How can a small helical protein cover a patch of strands and helices where greasy side chains lie among histidines and charged groups? It must bury the nonpolar surface without stranding polar atoms away from water. That is the problem posed by this target, a predicted ester cyclase from Pseudomonadota.

Target sequence: MPALAARNLQPPDAGKIKEVYAPNVQWHGPLMKELYGTASVTHQTLALIGMIPDGAWLPQHICSNPCDEGGTKVAVRWIIEGHHLGYGELGKPTGERLFVMGMSHYHIINGKIVDEWVIYDHLALLAQIKLGQMEEA

Starting 83-residue minibinder: HDDDDDDDDRMKREFKLPIRGALKRIREVLRMLPNDGSDSVRQMKRLMLRMLRSALKFMRDNDIDDDDLVDDILDIIDEVINR

Computed backbone of the complex, before any changes:
């Protein structure tokens, strides 16, 4: 099974970030976003929670491999679902149901995440909001 | 024997699923997008290009070697720029 850190990445659990991430973590996000350190990851997680407060992170497939350079690499394909209930990257809250598939790849050394790569279909979120607003208009 | 590739192949297959889904959605949205030069259209195209570049970076950073997928991404980038 993947390391405890991978299981503790479920939004909205911002309170566990210092427990699972290394202090100097490198976070390689979608849309070319790059973050460093647990404070930045915490702020990103809180922004997500604020935007989708009923959000559920649902792992769909998990696999892991030892890393020749040390530690373990864990890959998770996941779904996030919830509702657009707060302000953020998606703008004013619309109430629309959100559903997006994504991937996370973790490099874990000594029980802590030192690198994380994330990709997801950001356009799905915008399409769900736009299509919902069109139907209501 | 070649058992070492099984877990690596599974991982790489899982990475490609959300990438391929996003590419399909970008093509679908691009077909419906008005070609009117508006700020809204330009912002959508910029988002698509950032998604496509991010997919290439993700593949590179995670050693996903798939020439057909790379070619597909590059084709869509060209389509977004030239439409």
């Amino acid at each position: 099974m993947p390391a405890l850190a991978a299981r503790n990445l479920q939004p909205p659990d911002a309170g566990k970030i210092k427990e699972v991430y290394a202090p100097n973590v490198q976070w390689h996000g979608p849309l070319m976003k790059e973050l460093y350190g647990t404070a930045s990851v915490t702020h990103q997680t809180l922004a997500l929670i604020g935007m989708i407060p009923d959000g559920a992170w649902l792992p769909q497939h998990i696999c892991s491999n030892p890393c020749d350079e040390g530690g373990t690499k864990v890959a998770v394909r996941w779904i996030i679902e919830g509702h657009h209930l707060g302000y953020g990257e998606l703008g004013k809250p619309t109430g629309e149901r959100l559903f997006v598939m994504g991937m996370s790849h973790y490099h874990i050394i000594n029980g802590k995440i030192v690198d994380e790569w994330v990709i997801y279909d950001h356009l799905a979120l915008l399409a769900q909001i736009k299509l919902g607003q069109m139907e209501e208009a | 024997h070649d058992d070492d590739d099984d877990d690596d192949d599974r991982m790489k297959r899982e990475f490609k699923l959300p990438i391929r889904g996003a590419l399909k959605r970008i093509r679908e949205v691009l077909r419906m997008l008005p070609n009117d030069g508006s700020d809204s259209v330009r912002q959508m195209k910029r988002l698509m290009l950032r998604m496509l570049r991010s997919a290439l970076k993700f593949m590179r950073d995670n050693d996903i070697d798939d020439d057909d997928l790379v070619d597909d991404i590059l084709d869509i980038i060209d389509e977004v720029i030239n439409r």

The structures and binding effects described here may be plausible, but all are computed, not measured. Substitutions are always in the binder, and the residues they touch belong to the target.

## Candidate 1

Q: In the binder's second helix, Lys57 touches target Met32 and pairs with Glu34, while Phe58 covers Trp117, Val118 and Ile119. What happens with isoleucine in place of Lys57 and leucine in place of Phe58?

A: Predicted binding is essentially unchanged, so the start remains the running best. The pose shifts: Ile57 has no lasting partner and Leu58 meets Ala127, so the tie says little about the original contacts.

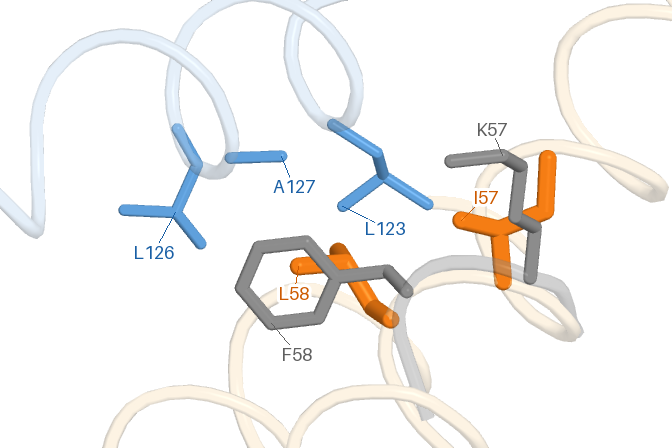
Isoleucine in place of Lys57 and leucine in place of Phe58 near target Leu123, Leu126 and Ala127, with the old binder overlaid on the new pose (old side chains gray, new orange, target blue). These views use one predicted model apiece and draw its polar contacts as dashes; only those that persist from model to model count as bonds in the text.

## Candidate 2

Q: Glu14, in the first helix, touches target His61 and Met103 and forms a salt bridge with Arg77. What does aspartate in place of Glu14 do?

A: It ranks better and becomes the running best. Asp14 keeps the salt bridge and adds hydrogen bonds to His61 and, through the backbone, Arg77. The shorter acid probably fits this polar pair more neatly.

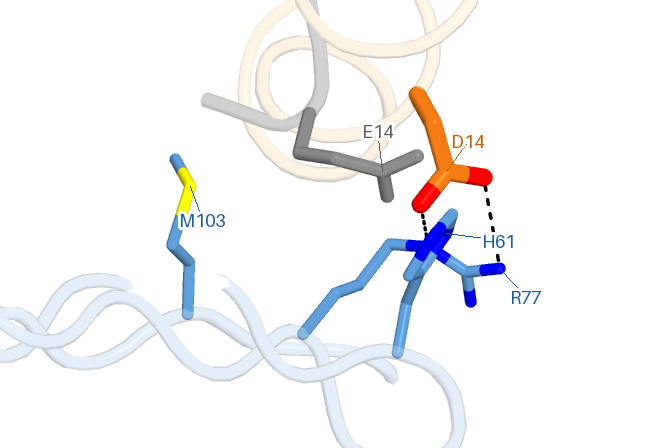
Aspartate in place of Glu14, with target His61, Arg77 and Met103.

## Candidate 3

Q: Ile19 grazes target Met103 and Ile119; Phe58 contacts both, plus His105, Trp117 and Val118. How do arginine in place of Ile19 and tyrosine in place of Phe58 fare?

A: The candidate ranks far worse and is dropped. No reliable pose emerges. A charge beside nonpolar residues may be costly, but the two effects cannot be separated.

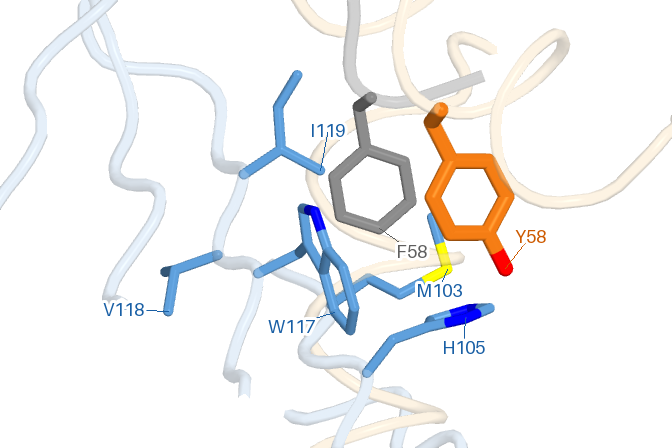
Tyrosine in place of Phe58, overlaid on the earlier pose, with target His105, Trp117 and Ile119.

## Candidate 4

Q: Pro18 lies against target Arg77 and Met101 through Met103; Arg53 just brushes Met32. What about leucine in place of each?

A: The pair is predicted to be helpful and is carried forward. Leu18 contacts Met101, Gly102 and Ile119, and Leu53 rests on Met32. Added nonpolar packing or a more regular helix without proline could be responsible.

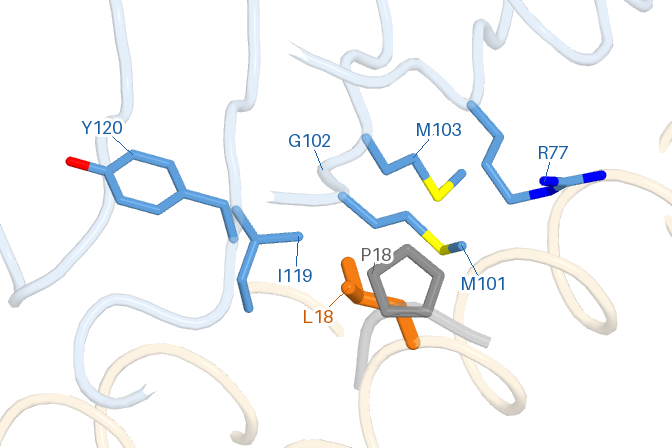
Leucine in place of Pro18, with target Met101, Gly102 and Ile119.

## Candidate 5

Q: Asp8 scarcely reaches target Asn65, Ala22 touches Asp121, and Ser54 contacts Leu31 and Met32, hydrogen-bonding to the former's backbone. What follows from glutamine in place of Asp8, methionine in place of Ala22 and tyrosine in place of Ser54?

A: Predicted binding is improved, giving a new running best. Gln8 touches Cys63 and hydrogen-bonds to Asn65; Met22 stays on Asp121. Tyr54 spreads over His28 through Pro30, Met32, Val118 and Ile119, with hydrogen bonds to the His28 and Val118 backbones. That reach looks valuable, though the three substitutions share the credit.

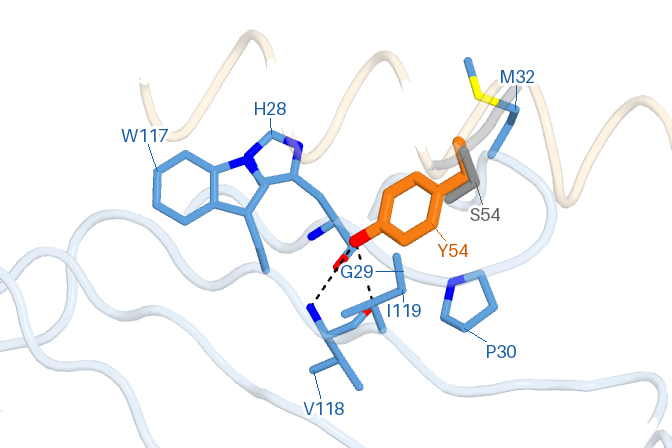
Tyrosine in place of Ser54, with target His28, Pro30, Met32, Val118 and Ile119.

## Candidate 6

Q: Leu47 sits against target Leu31 and His122. What does tyrosine in place of Leu47 bring?

A: It is predicted to be harmless, with no gain, and is not kept. Tyr47 adds Leu123 and Leu126 and hydrogen-bonds to His122 and the Leu123 backbone. Binder Met44 loses Leu123, perhaps cancelling the benefit.

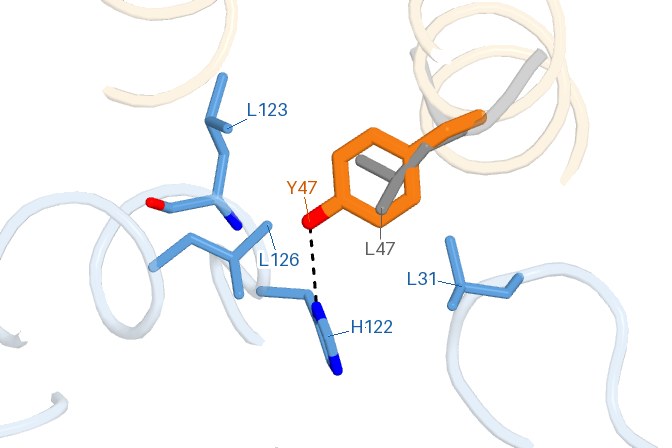
Tyrosine in place of Leu47, with target Leu31, His122, Leu123 and Leu126.

## Candidate 7

Q: Asp14 bonds with target His61 and Arg77, while Tyr54 bridges the His28 and Val118 strands. How do tryptophan in place of Asp14 and valine in place of Tyr54 compare?

A: This is a poorer predicted binder, and it is set aside. Trp14 packs widely, from His61 to Arg77, but without polar bonds. Val54 retains only Met32. Either loss may contribute.

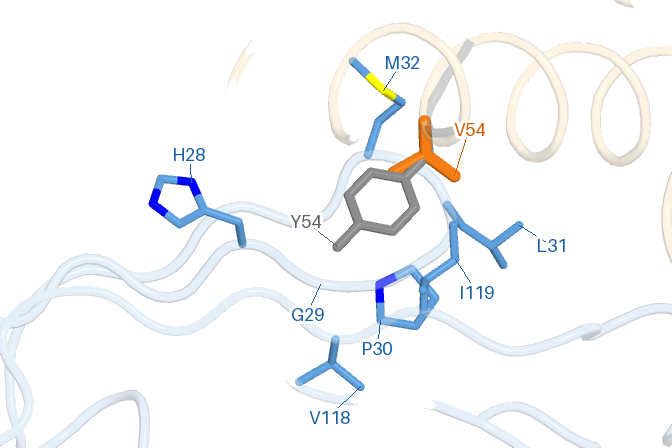
Valine in place of Tyr54, with target His28, Pro30, Met32 and Val118.

## Candidate 8

Q: Met51 touches target Leu123; Lys57 engages His28, Met32 and Glu34. What comes of glutamine in place of Met51 and glutamate in place of Lys57?

A: The candidate ranks about level, so the running best stands. Gln51 hydrogen-bonds to Asp121 and the His122 and Leu123 backbones. Glu57 touches Trp117 but sits near the like-charged Glu34. Gain and loss may offset each other.

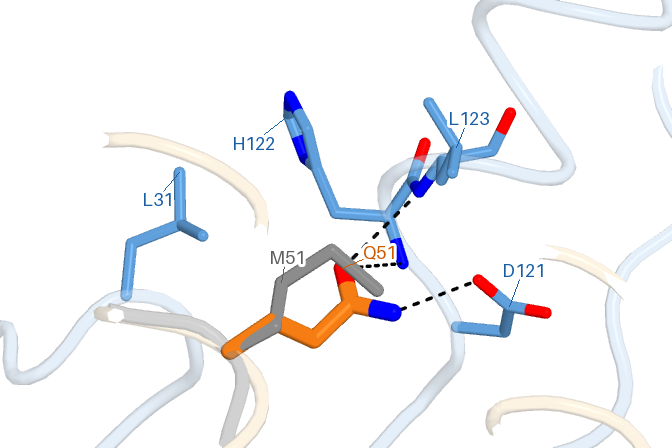
Glutamine in place of Met51, with target Asp121, His122 and Leu123.

## Candidate 9

Q: Asp7 hardly meets target Cys63, and Phe58 rests on His105, Trp117 and Ile119. What happens with glutamate in place of Asp7 and lysine in place of Phe58?

A: Predicted binding is greatly reduced, and neither is kept. The binder has no dependable pose. Putting a charge on this largely nonpolar patch is the likelier cause, though it is not tested alone.

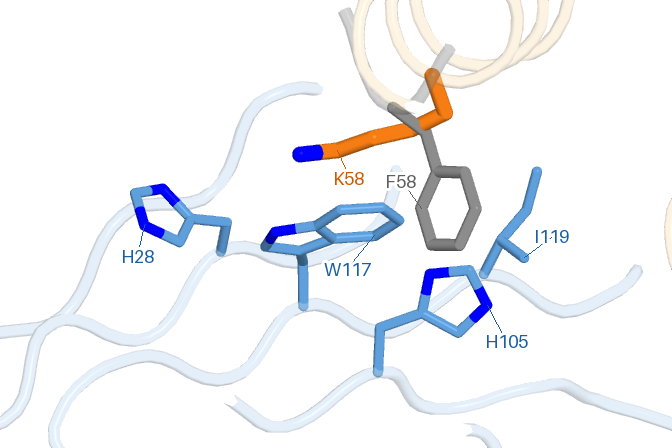
Lysine in place of Phe58, with target His28, His105, Trp117 and Ile119.

## Candidate 10

Q: Gln8 contacts target Cys63 and Asn65, Tyr54 spans the His28 and Val118 strands, and Ala55 skims Ile119. What about arginine in place of Gln8, valine in place of Tyr54 and lysine in place of Ala55?

A: The trio is computed to be strongly unfavorable and is discarded. Arg8 touches Asn65 without a hydrogen bond, and Lys55 finds no stable partner. Val54 keeps Pro30, Met32 and Ile119 but neither backbone bond. Both valine candidates lose ground, suggesting that tyrosine matters here.

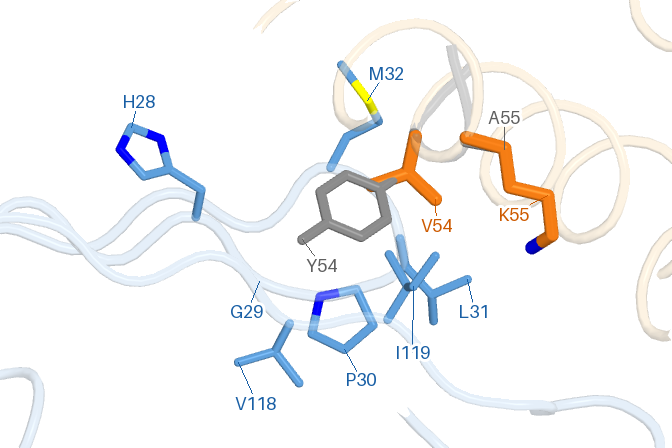
Valine in place of Tyr54 and lysine in place of Ala55, with target Pro30, Met32 and Ile119.

## Candidate 11

Q: Phe58 and Asn62 both contact target His105 and Trp117, with Asn62 hydrogen-bonded to His105. How do tyrosine in place of Phe58 and threonine in place of Asn62 fare?

A: They are predicted to be neutral and are not adopted. Tyr58 takes over hydrogen bonding to His105, while Thr62 only packs. Tyrosine can evidently fit here, which casts suspicion on Arg19 in candidate 3, although the backgrounds differ.

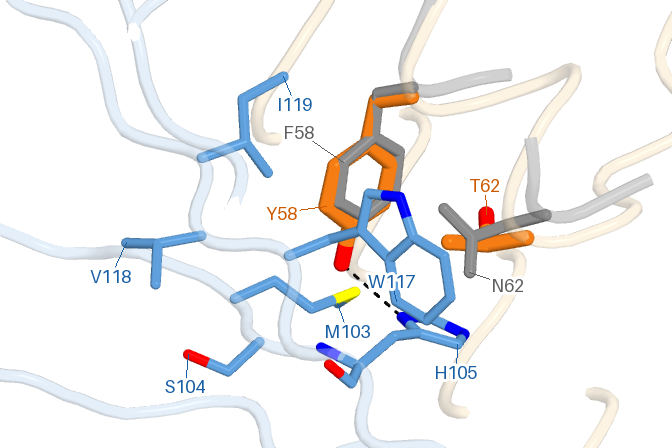
Tyrosine in place of Phe58 and threonine in place of Asn62, with target His105, Trp117 and Ile119.

## Candidate 12

Q: Phe15 covers target Met103 and Ile119; Arg25 pairs with Asp121 and touches Leu123 and Ala124. What do tyrosine in place of Phe15 and glutamate in place of Arg25 do?

A: They make a much poorer predicted binder and are rejected. Tyr15 loses Ile119, and Glu25 brings negative charge next to Asp121. Turning attraction into repulsion is a plausible cause, but the tyrosine may contribute.

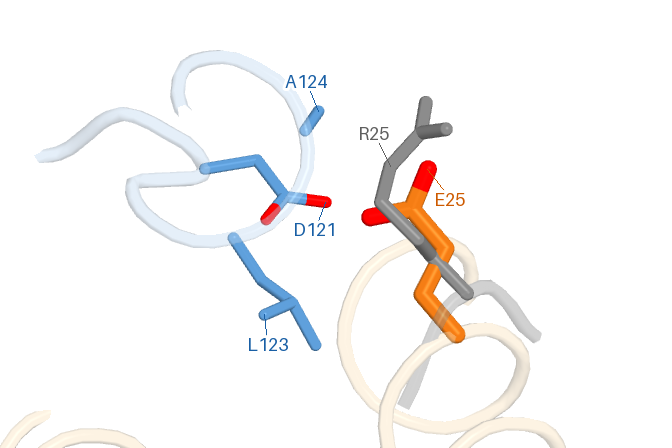
Glutamate in place of Arg25, with target Asp121, Leu123 and Ala124.

## Candidate 13

Q: Asp7 and Ile19 only brush target Cys63 and Ile119, respectively. What about valine in place of each?

A: Predicted binding is much the same, and the running best holds. Val7 reaches Cys63 through Asn65 and Lys73, while Val19 makes no consistent contact. Binder Gln8 loses its partners, so contacts seem merely traded.

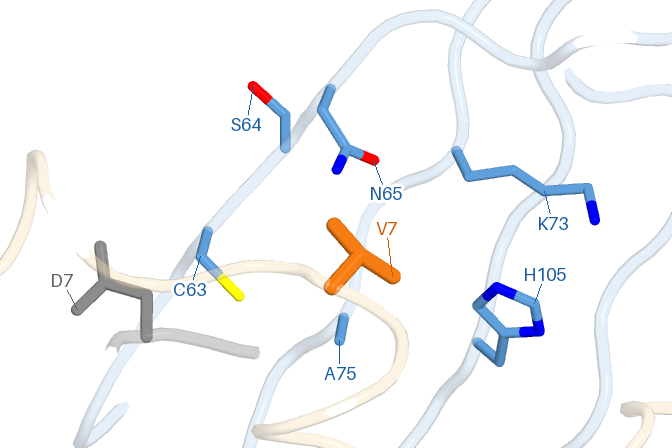
Valine in place of Asp7, with the old binder overlaid on the new pose, near target Cys63, Ser64, Asn65 and Lys73.

## Candidate 14

Q: Asp14 engages target His61 and Arg77, Arg50 touches Leu31, and Leu53 touches Met32. What follows from glutamate in place of Asp14, asparagine in place of Arg50 and phenylalanine in place of Leu53?

A: The combination ranks worse and is dropped. All three keep their partners, and Glu14 adds Met103, so these contacts offer little explanation. The result does agree with the earlier preference for aspartate over glutamate.

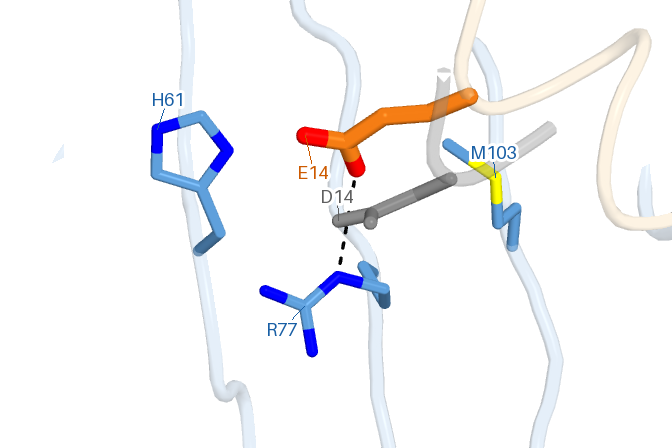
Glutamate in place of Asp14, with target His61, Arg77 and Met103.

## Candidate 15

Q: Arg10 leans on target His61. What does lysine in place of Arg10 do?

A: Predicted binding is effectively unchanged, and arginine stays. Lys10 still touches His61, and its nearness to the positive Arg77 appears to cost little.

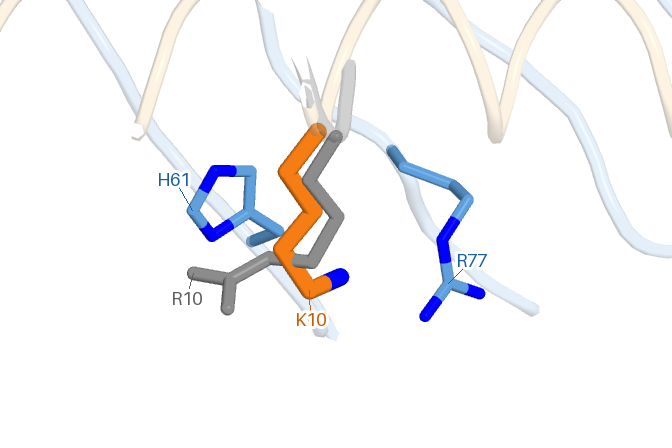
Lysine in place of Arg10, with target His61 and Arg77.

## Candidate 16

Q: Asp14 bonds with target His61 and Arg77, and Asp61 hydrogen-bonds to Trp117. How do leucine in place of Asp14 and proline in place of binder Asp61 compare?

A: The pair ranks about the same and is not carried forward. Both pack against the old partners without polar bonds. The salt bridge therefore seems dispensable, and fit at position 14 may matter as much as charge.

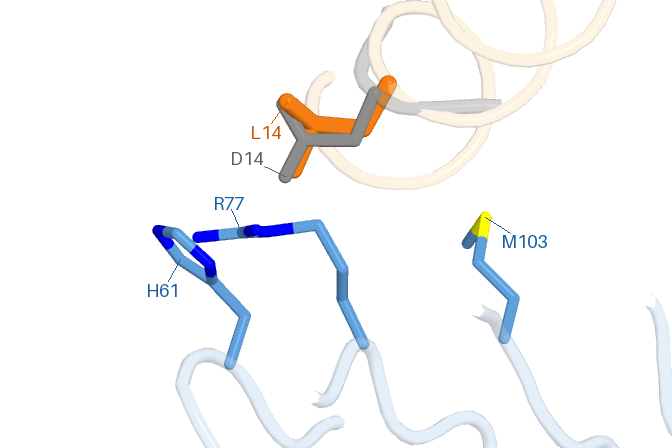
Leucine in place of Asp14, with target His61, Arg77 and Met103.

## Candidate 17

Q: Leu47 contacts target Leu31 and His122, and Arg50 also touches Leu31. What happens with phenylalanine in place of Leu47 and methionine in place of Arg50?

A: The change is predicted to be harmful and is not kept. Phe47 adds Leu126 and Met50 adds Met32, but binder residues 8, 10 and 11 lose contacts. Both candidates that replace Arg50 rank worse, hinting that it is useful, without isolating it.

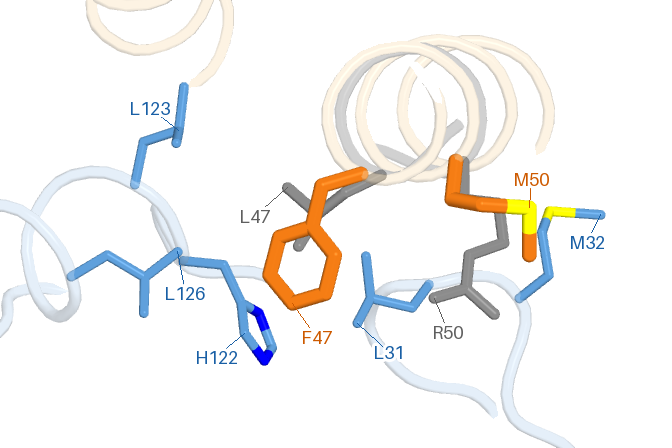
Phenylalanine in place of Leu47 and methionine in place of Arg50, with target Leu31, Met32, His122 and Leu126.

## What the target wants

Candidate 5 is the overall best, ranking far better than the start, with a confidently predicted interface. It carries Gln8, Asp14, Leu18, Met22, Leu53 and Tyr54.

Final sequence: HDDDDDDQDRMKRDFKLLIRGMLKRIREVLRMLPNDGSDSVRQMKRLMLRMLLYALKFMRDNDIDDDDLVDDILDIIDEVINR

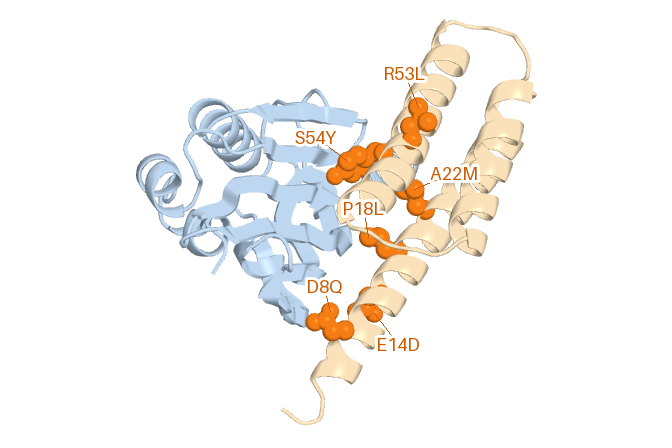
The final complex, with the target pale blue, the binder pale orange and side chains that differ from the start as orange spheres.

Along the binder's first helix, the predictions favor nonpolar Met11, Phe15 and Leu18 over the target's strands, and a positive Arg25 facing target Asp121. At position 14, beside target His61 and Arg77, aspartate beats glutamate, the only gain traced to a single substitution, though leucine appears tolerated.

Along the second helix, they favor tyrosine at 54, combining broad packing with hydrogen bonds to the target backbone. Leucine suits 53, against target Met32, and an aromatic ring at 58 holds the modelled pose by target His105, Trp117 and Ile119.

On evidence from combined substitutions, the predictions argue against positive charges at binder positions 19, 55 and 58, an acid at 25, shrinking Tyr54 and replacing Arg50. Extra contacts at 7 or 47 bring no predicted gain.